User: The target is a DUF3606 domain-containing protein from Alphaproteobacteria.

Target sequence: MAARQPIATAPKDGSKVTVYWTDGNGVMNESIAQYRSAERLKALGGDVDPNDIGWWAAIDGHTQKKIDPTSWRPASGDDDDDS

Starting minibinder: SAAARALRDIQFDRNEVVSVQYRSNLRKLSVEELREYIELANKWEEELLERARAVPHPRAERLIREIEEFFEELREYIRRIIREKEQ

Backbone model:
């Protein structure tokens, strides 16, 4: 079983990583996510709302959601066929 | 594979633009700022298309069409706002 790391150690440079978070129904979810900083949000043309800073996950093919993950691991280990 | 991972990352980045655009209040921008936003959208699209065209994967063509569709819809939305402000 691949080791998970506490979210505090995750890169906040926009790198995509696998994160683990619990939704409002108490269900643990695994998602690809990245940290969105104020600088990144401004570079993408958005107004910088402090509430938008943080971890954002892909929920489906078109939707992303701000989440509060507790742990993470590198994305390349589990979301690819290793070929 | 590296190719499959590349397509996933391109899709994620396209969706990031969607998320930021959805949260932006484009109607508060001036016509000049909206024209600059269109130029920024063109740059995002070109970067994503260049990355997608370089990926040797069966699903790359579908992703290219999805990128083109999104950015055309975004530009049309912005142009509609510009027309409303100039009437």
């Amino acid at each position: 079983m691949a080791a998970r790391q506490p979210i505090a150690t995750a890169p906040k440079d926009g790198s995509k990583v696998t994160v683990y978070w619990t939704d409002g129904n108490g269900v643990m979810n695994e998602s690809i996510a990245q940290y969105r900083s104020a600088e990144r949000l401004k570079a993408l043309g958005g107004d910088v709302d402090p509430n938008d800073i943080g971890w954002w996950a892909a929920i489906d093919g078109h939707t992303q959601k701000k989440i509060d993950p507790t742990s993470w691991r590198p994305a390349s280990g589990d979301d690819d066929d290793d070929s | 594979s590296a190719a499959a991972r590349a397509l996933r990352d391109i899709q994620f980045d396209r969706n990031e633009v969607v998320s930021v655009q959805y949260r932006s209040n484009l109607r508060k921008l001036s016509v000049e700022e909206l024209r600059e936003y269109i130029e920024l959208a063109n740059k995002w699209e070109e970067e994503l298309l260049e990355r997608a065209r370089a990926v040797p994967h069966p699903r790359a063509e579908r992703l290219i069409r999805e990128i083109e569709e999104f950015f055309e819809e975004l530009r049309e939305y912005i142009r509609r706002i510009i027309r409303e402000k100039e009437q």

Advisor: All structures and effects of edits here are inferred from computational predictions, not measured.

User: What does changing binder aspartate 9 to glutamine do in the first round?

Advisor: The variant is predicted to bind far more weakly. Asp9, in the first helix, lies against target Lys16, and with glutamine the binder cannot be placed reliably. A negative charge beside that lysine may be important.

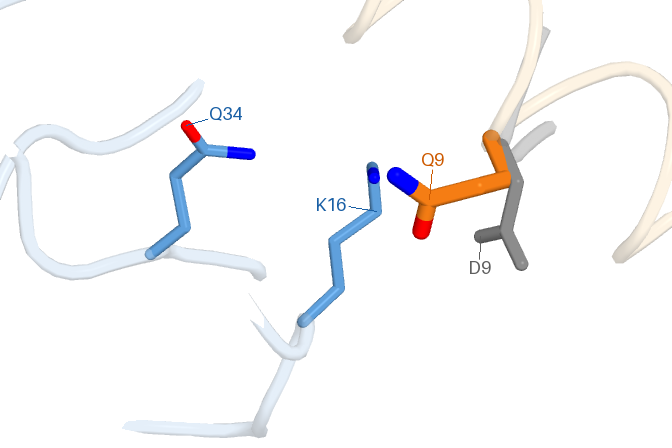
Aspartate 9 (gray) to glutamine (orange), with target Lys16 and Gln34 (blue) and the variant overlaid on the earlier pose. Dashes in these pictures mark polar contacts in a single prediction; the description keeps to bonds found in a majority of the models.

User: What about arginine 23 to asparagine?

Advisor: That is computed to be strongly unfavorable. Arg23, late in the first helix, forms a salt bridge with target Asp52 and rests on target Trp56. Short, neutral asparagine may not reach them, though its modelled placement is too uncertain to tell.

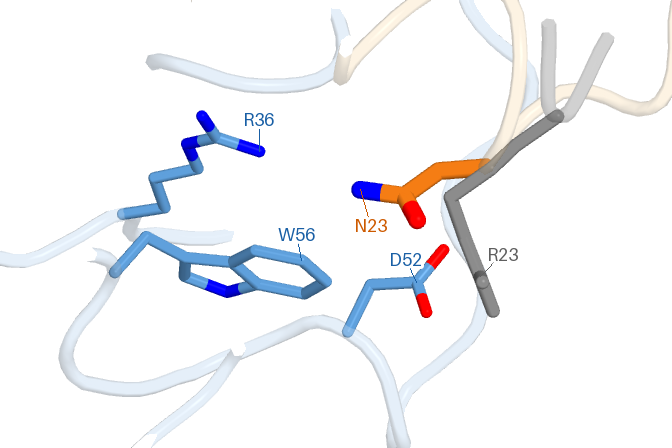
Arginine 23 to asparagine, with target Arg36, Asp52 and Trp56.

User: And glutamate 16 to aspartate?

Advisor: Predicted binding weakens. From the first helix, Glu16 makes salt bridges with target Arg36 and Arg40 and touches target Leu44. The variant has no dependable pose, but since aspartate keeps the charge and is a carbon shorter, reach probably matters.

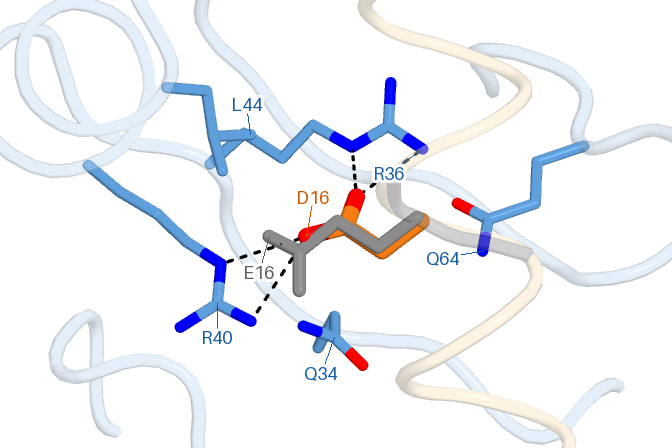
Glutamate 16 to aspartate, with target Gln34, Arg36, Arg40, Leu44 and Gln64.

User: How does leucine 40 to isoleucine fare?

Advisor: It is computed to be about neutral and is not kept. Either side chain, on the second helix, only grazes target Ala43, Leu44 and Gly45, so moving the branch point seems to have little to affect.

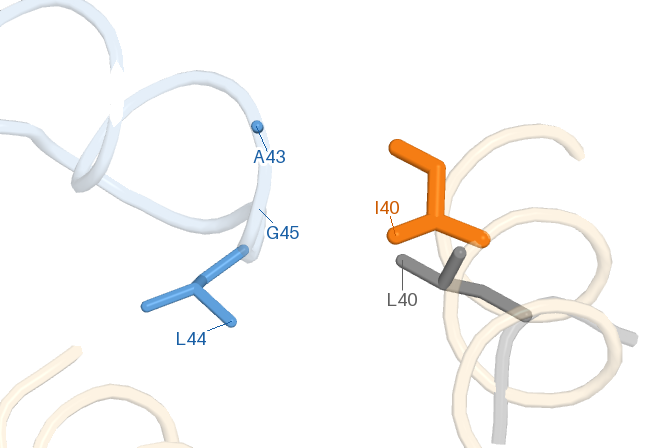
Leucine 40 to isoleucine, with target Ala43, Leu44 and Gly45.

User: What happens with glutamate 16 to serine?

Advisor: The binder is predicted to bind more weakly, and its position on the target becomes uncertain. Serine has neither the charge nor the length that glutamate uses to pair with target Arg36 and Arg40, which likely explains the loss.

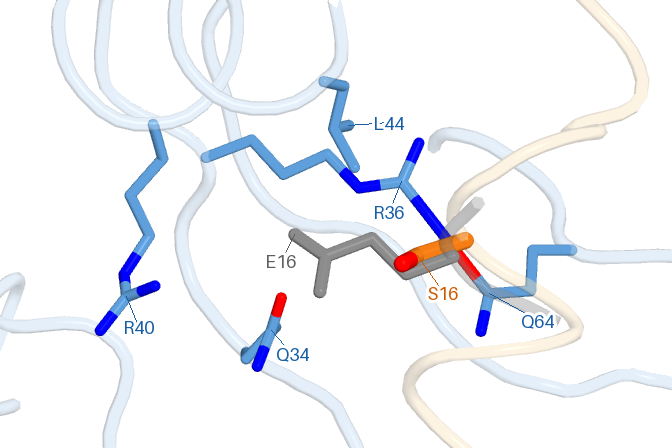
Glutamate 16 to serine, with target Gln34, Arg36, Arg40, Leu44 and Gln64.

User: And serine 19 to aspartate?

Advisor: This variant is predicted to bind more tightly and replaces the start as the working design. Ser19, in the first helix, hydrogen bonds to target Arg36, whereas Asp19 forms a salt bridge with it. A carboxylate is plausibly a better partner than a neutral hydroxyl for that positive side chain.

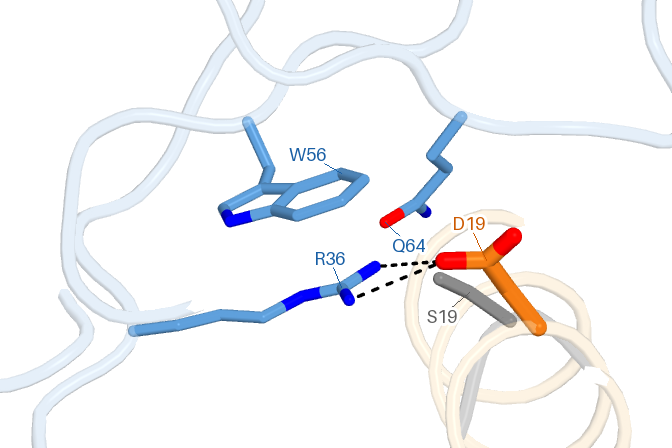
Serine 19 to aspartate, with target Arg36, Trp56 and Gln64.

User: On that working design, what does aspartate 13 to glutamine do?

Advisor: It is computed to be highly unfavorable. Asp13, in the first helix, forms salt bridges with target Lys16 and Arg40. Glutamine leaves no trustworthy arrangement of the complex, suggesting that a neutral amide cannot stand in for the charge.

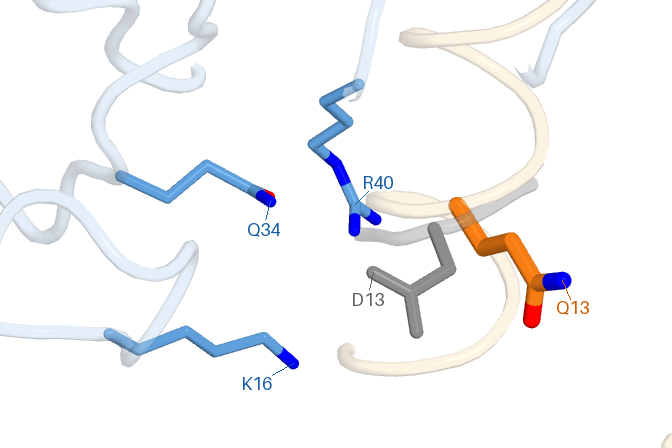
Aspartate 13 to glutamine, with target Lys16, Gln34 and Arg40.

User: What about serine 1 to lysine?

Advisor: Weaker binding is predicted, so serine stays. At the binder's amino terminus, Ser1 hydrogen bonds to target Asp82, while Lys1 leans against target Asp80. Lysine might seem suited to this acidic tail, but no salt bridge appears, and the lost hydrogen bond may be the cost.

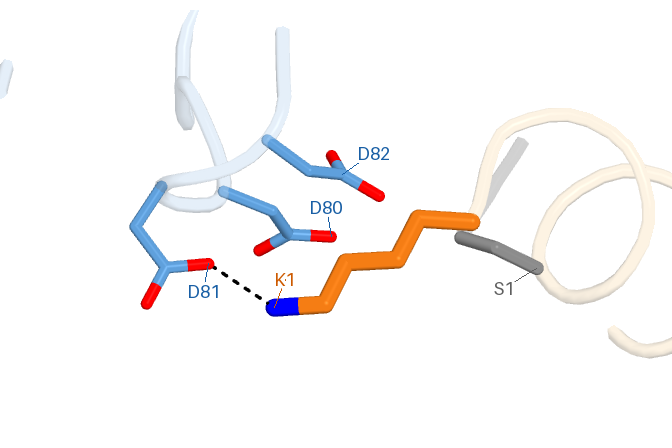
Serine 1 to lysine, with target Asp80, Asp81 and Asp82 and the old binder overlaid on the new pose.

User: How does phenylalanine 12 to methionine turn out?

Advisor: The edit is computed to be favorable and joins the working design. Both side chains sit on the first helix against target Lys16, Ile32, Ala33, Gln34, Ala58 and Gln64, and flexible methionine may fit this partly nonpolar patch better than a rigid ring.

Elsewhere, binder Arg8 gains contact with target Ile32, binder Glu16 with target Arg36, and binder Arg23 forms a salt bridge with target Asp49 while leaving target Trp56. Hydrogen bonds from position 12's backbone to target Gln64 and from Glu16 to target Gln34 drop out, so the benefit is hard to assign to any one contact.

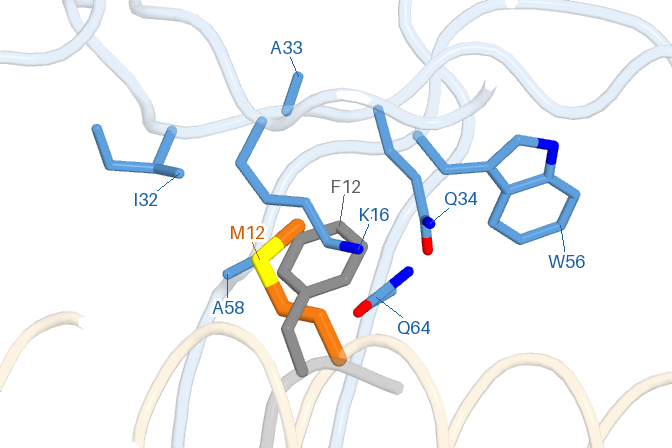
Phenylalanine 12 to methionine, with target residues including Lys16, Ile32, Ala33 and Ala58.

User: And arginine 59 to lysine?

Advisor: Predicted binding is essentially unchanged, and arginine stays. Arg59, in the third helix, only brushes target Asp82 and Ser83, and lysine makes no lasting contact, so there is apparently little to lose.

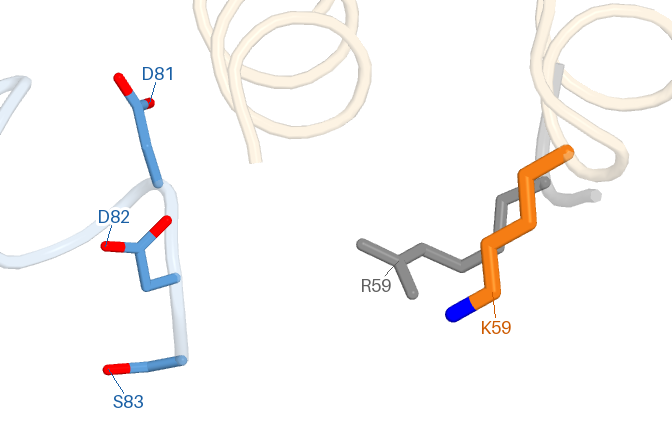
Arginine 59 to lysine, with target Asp81, Asp82 and Ser83.

User: What does arginine 23 to glutamate do?

Advisor: It is computed to make little difference and is not adopted. Arginine's salt bridges with target Asp49 and Asp52 give way to a negative charge near Asp52, and binder Glu66 loses its hydrogen bond to target His62. New packing of binder Arg5 on target Gly77 and binder Asp19 on target Arg36 may compensate. In this working design, the salt bridges at position 23 look dispensable.

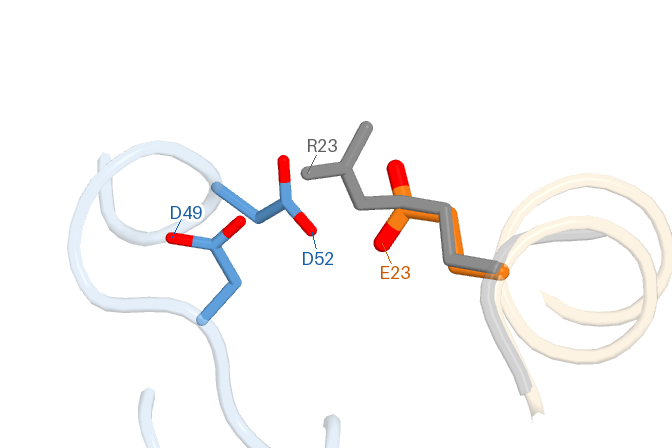
Arginine 23 to glutamate, with target Asp49 and Asp52.

User: What about glutamate 16 to glutamine?

Advisor: This variant is predicted to bind more weakly. Glutamine still lies against target Arg36, Arg40 and Leu44 and also meets Gln34, but the salt bridge to Arg40 becomes a hydrogen bond. Among other shifts, binder Arg23 and Arg51 end up near like charges, target Arg36 and Lys16 respectively. Together with the aspartate and serine rounds, this suggests position 16 needs both length and negative charge.

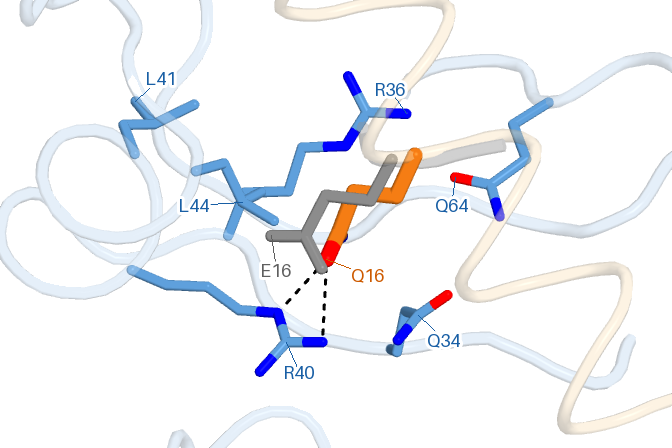
Glutamate 16 to glutamine, with target residues including Gln34, Arg36, Arg40 and Leu44.

User: How does binder tryptophan 44 to leucine fare?

Advisor: Tighter binding is predicted, and the working design takes the leucine. Old and new side chains both reach from the second helix to the target's own Leu44, and binder Glu16 regains its hydrogen bond to target Gln34. A smaller hydrophobic group may keep the contact while letting nearby residues settle.

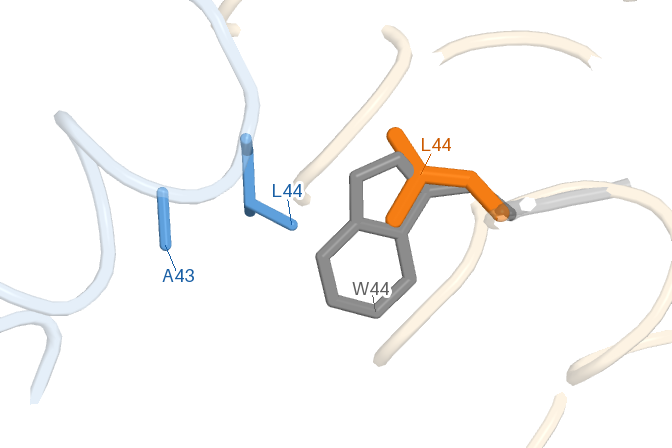
Binder tryptophan 44 to leucine, with target Ala43 and Leu44.

User: And phenylalanine 70 to arginine?

Advisor: That is computed to be favorable and is carried forward. Phe70, in the third helix, has no consistent target contact, and arginine only skims target His62, so the effect may be indirect. Binder Ser1 gains a backbone hydrogen bond with target Gly77, binder Arg5 settles against that glycine, and binder Asp13 hydrogen bonds to target Gln34. Meanwhile, binder Met12, Val17 and Arg23 lose packing against target Gln34, Leu44 and Asp52 respectively.

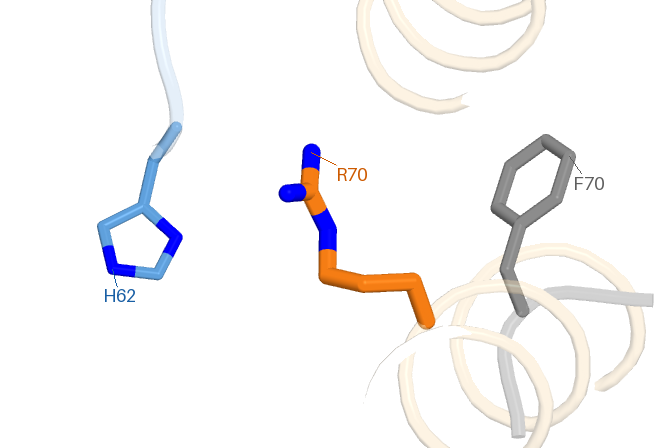
Phenylalanine 70 to arginine, with target His62.

User: What happens with arginine 5 to lysine?

Advisor: The variant is predicted to bind about as tightly, so arginine remains. Both residues, early in the first helix, rest against target Gly77, and either long, positive side chain seems to serve.

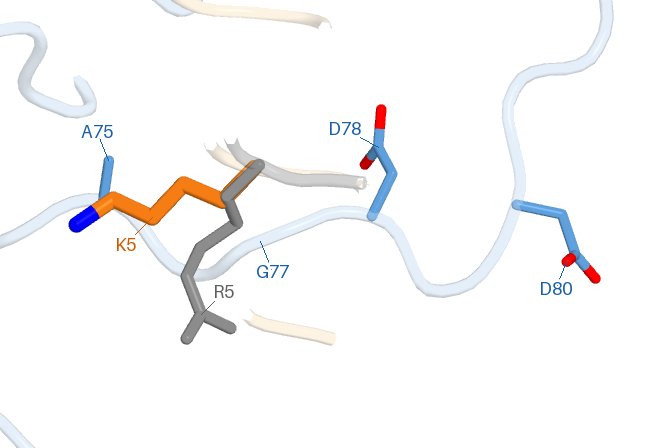
Arginine 5 to lysine, with target Ala75, Gly77, Asp78 and Asp80.

User: What about aspartate 13 to histidine?

Advisor: Much weaker binding is predicted. Asp13 pairs with target Lys16 and Arg40 and hydrogen bonds to target Gln34, whereas the histidine variant finds no convincing placement. Histidine is bulkier and mostly neutral, so, as with glutamine, losing a compact negative group is the likely cause.

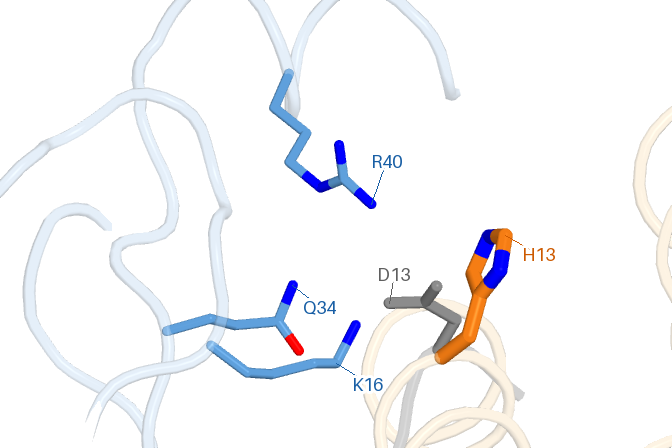
Aspartate 13 to histidine, with target Lys16, Gln34 and Arg40.

User: And alanine 4 to isoleucine?

Advisor: The computed effect is negligible, and the edit is left out. Ala4, in the first helix, is at the fringe of target Asp80, Asp81 and Asp82, and isoleucine makes no stable contact. That acidic stretch presumably offers little to a hydrophobic group. Binder Ser1 and Arg5 also let go of target Gly77 without evident cost.

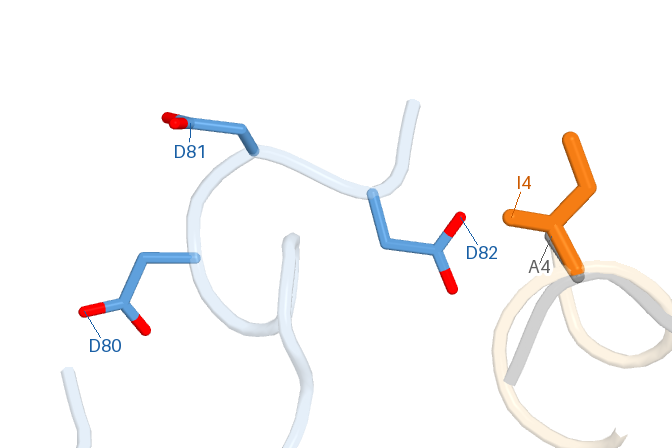
Alanine 4 to isoleucine, with target Asp80, Asp81 and Asp82.

User: How does alanine 41 to valine turn out?

Advisor: It is computed to be unfavorable. Neither residue, on the second helix, keeps in touch with the target, so direct contacts do not explain this. Binder Ser1 and Arg5 lose target Gly77, while binder Ser24 gains a hydrogen bond to the backbone of target Asp47. Branched valine suits helices less well than alanine and might disturb the binder's own fold.

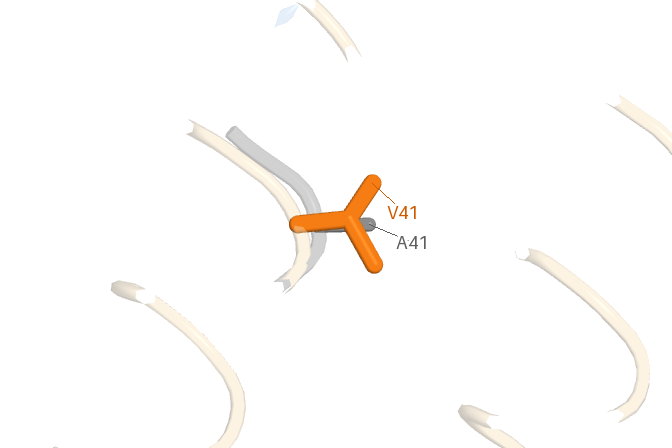
Alanine 41 to valine, with no target residue near enough to draw.

User: What does arginine 23 to lysine do?

Advisor: Predicted binding stays about level, and arginine is retained. The salt bridge with target Asp52 disappears, lysine sits near the like charge of target Arg36, and binder Arg5 leaves target Gly77. Since lysine and glutamate are tolerated but asparagine is not, length may matter more than charge. However, the asparagine variant also lacks the later edits, which may make the interface more forgiving.

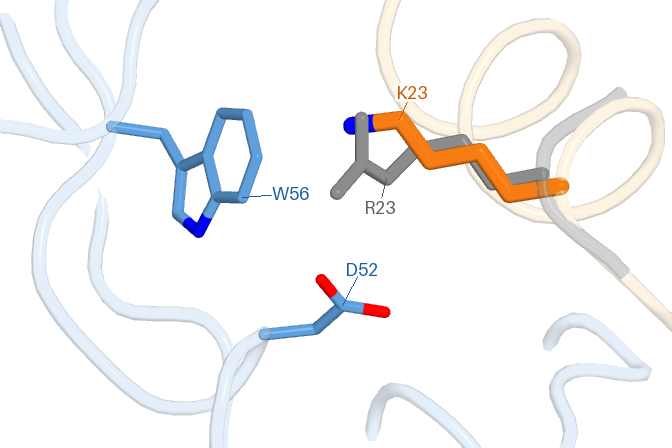
Arginine 23 to lysine, with target Asp52 and Trp56.

User: Which design comes out best overall?

Advisor: The working design combining serine 19 to aspartate, phenylalanine 12 to methionine, tryptophan 44 to leucine and phenylalanine 70 to arginine. It is predicted to bind far more tightly than the start, with a confidently modelled interface.

Final sequence: SAAARALRDIQMDRNEVVDVQYRSNLRKLSVEELREYIELANKLEEELLERARAVPHPRAERLIREIEERFEELREYIRRIIREKEQ

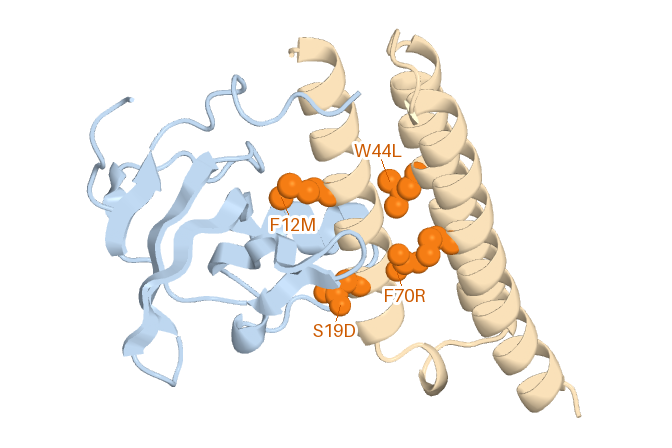
The final complex, with the target pale blue, the binder pale orange and side chains that differ from the start as orange spheres.

User: What does this target want from a binder?

Advisor: The predictions favor an acidic face on the first helix, matched to target Lys16, Arg36 and Arg40. On the binder, that means aspartate at 9, 13 and 19, and glutamate at 16, where both reach and charge appear to count.

They also favor moderately sized hydrophobic side chains over the starting aromatics: binder Met12 against target Ile32, Ala33 and Ala58, and binder Leu44 against target Leu44. Arginine is preferred to phenylalanine at binder position 70, perhaps indirectly, and position 23 accepts long side chains of either charge. Binder Asn15, Val20 and Tyr37 also contact the target, but no round tests them.

The predictions argue against removing the charge at binder positions 9, 13 or 16, shortening Glu16, or placing lysine at 1, valine at 41 or, at least in the starting design, asparagine at 23. The edits tried at peripheral positions 4, 5, 40 and 59 make little computed difference.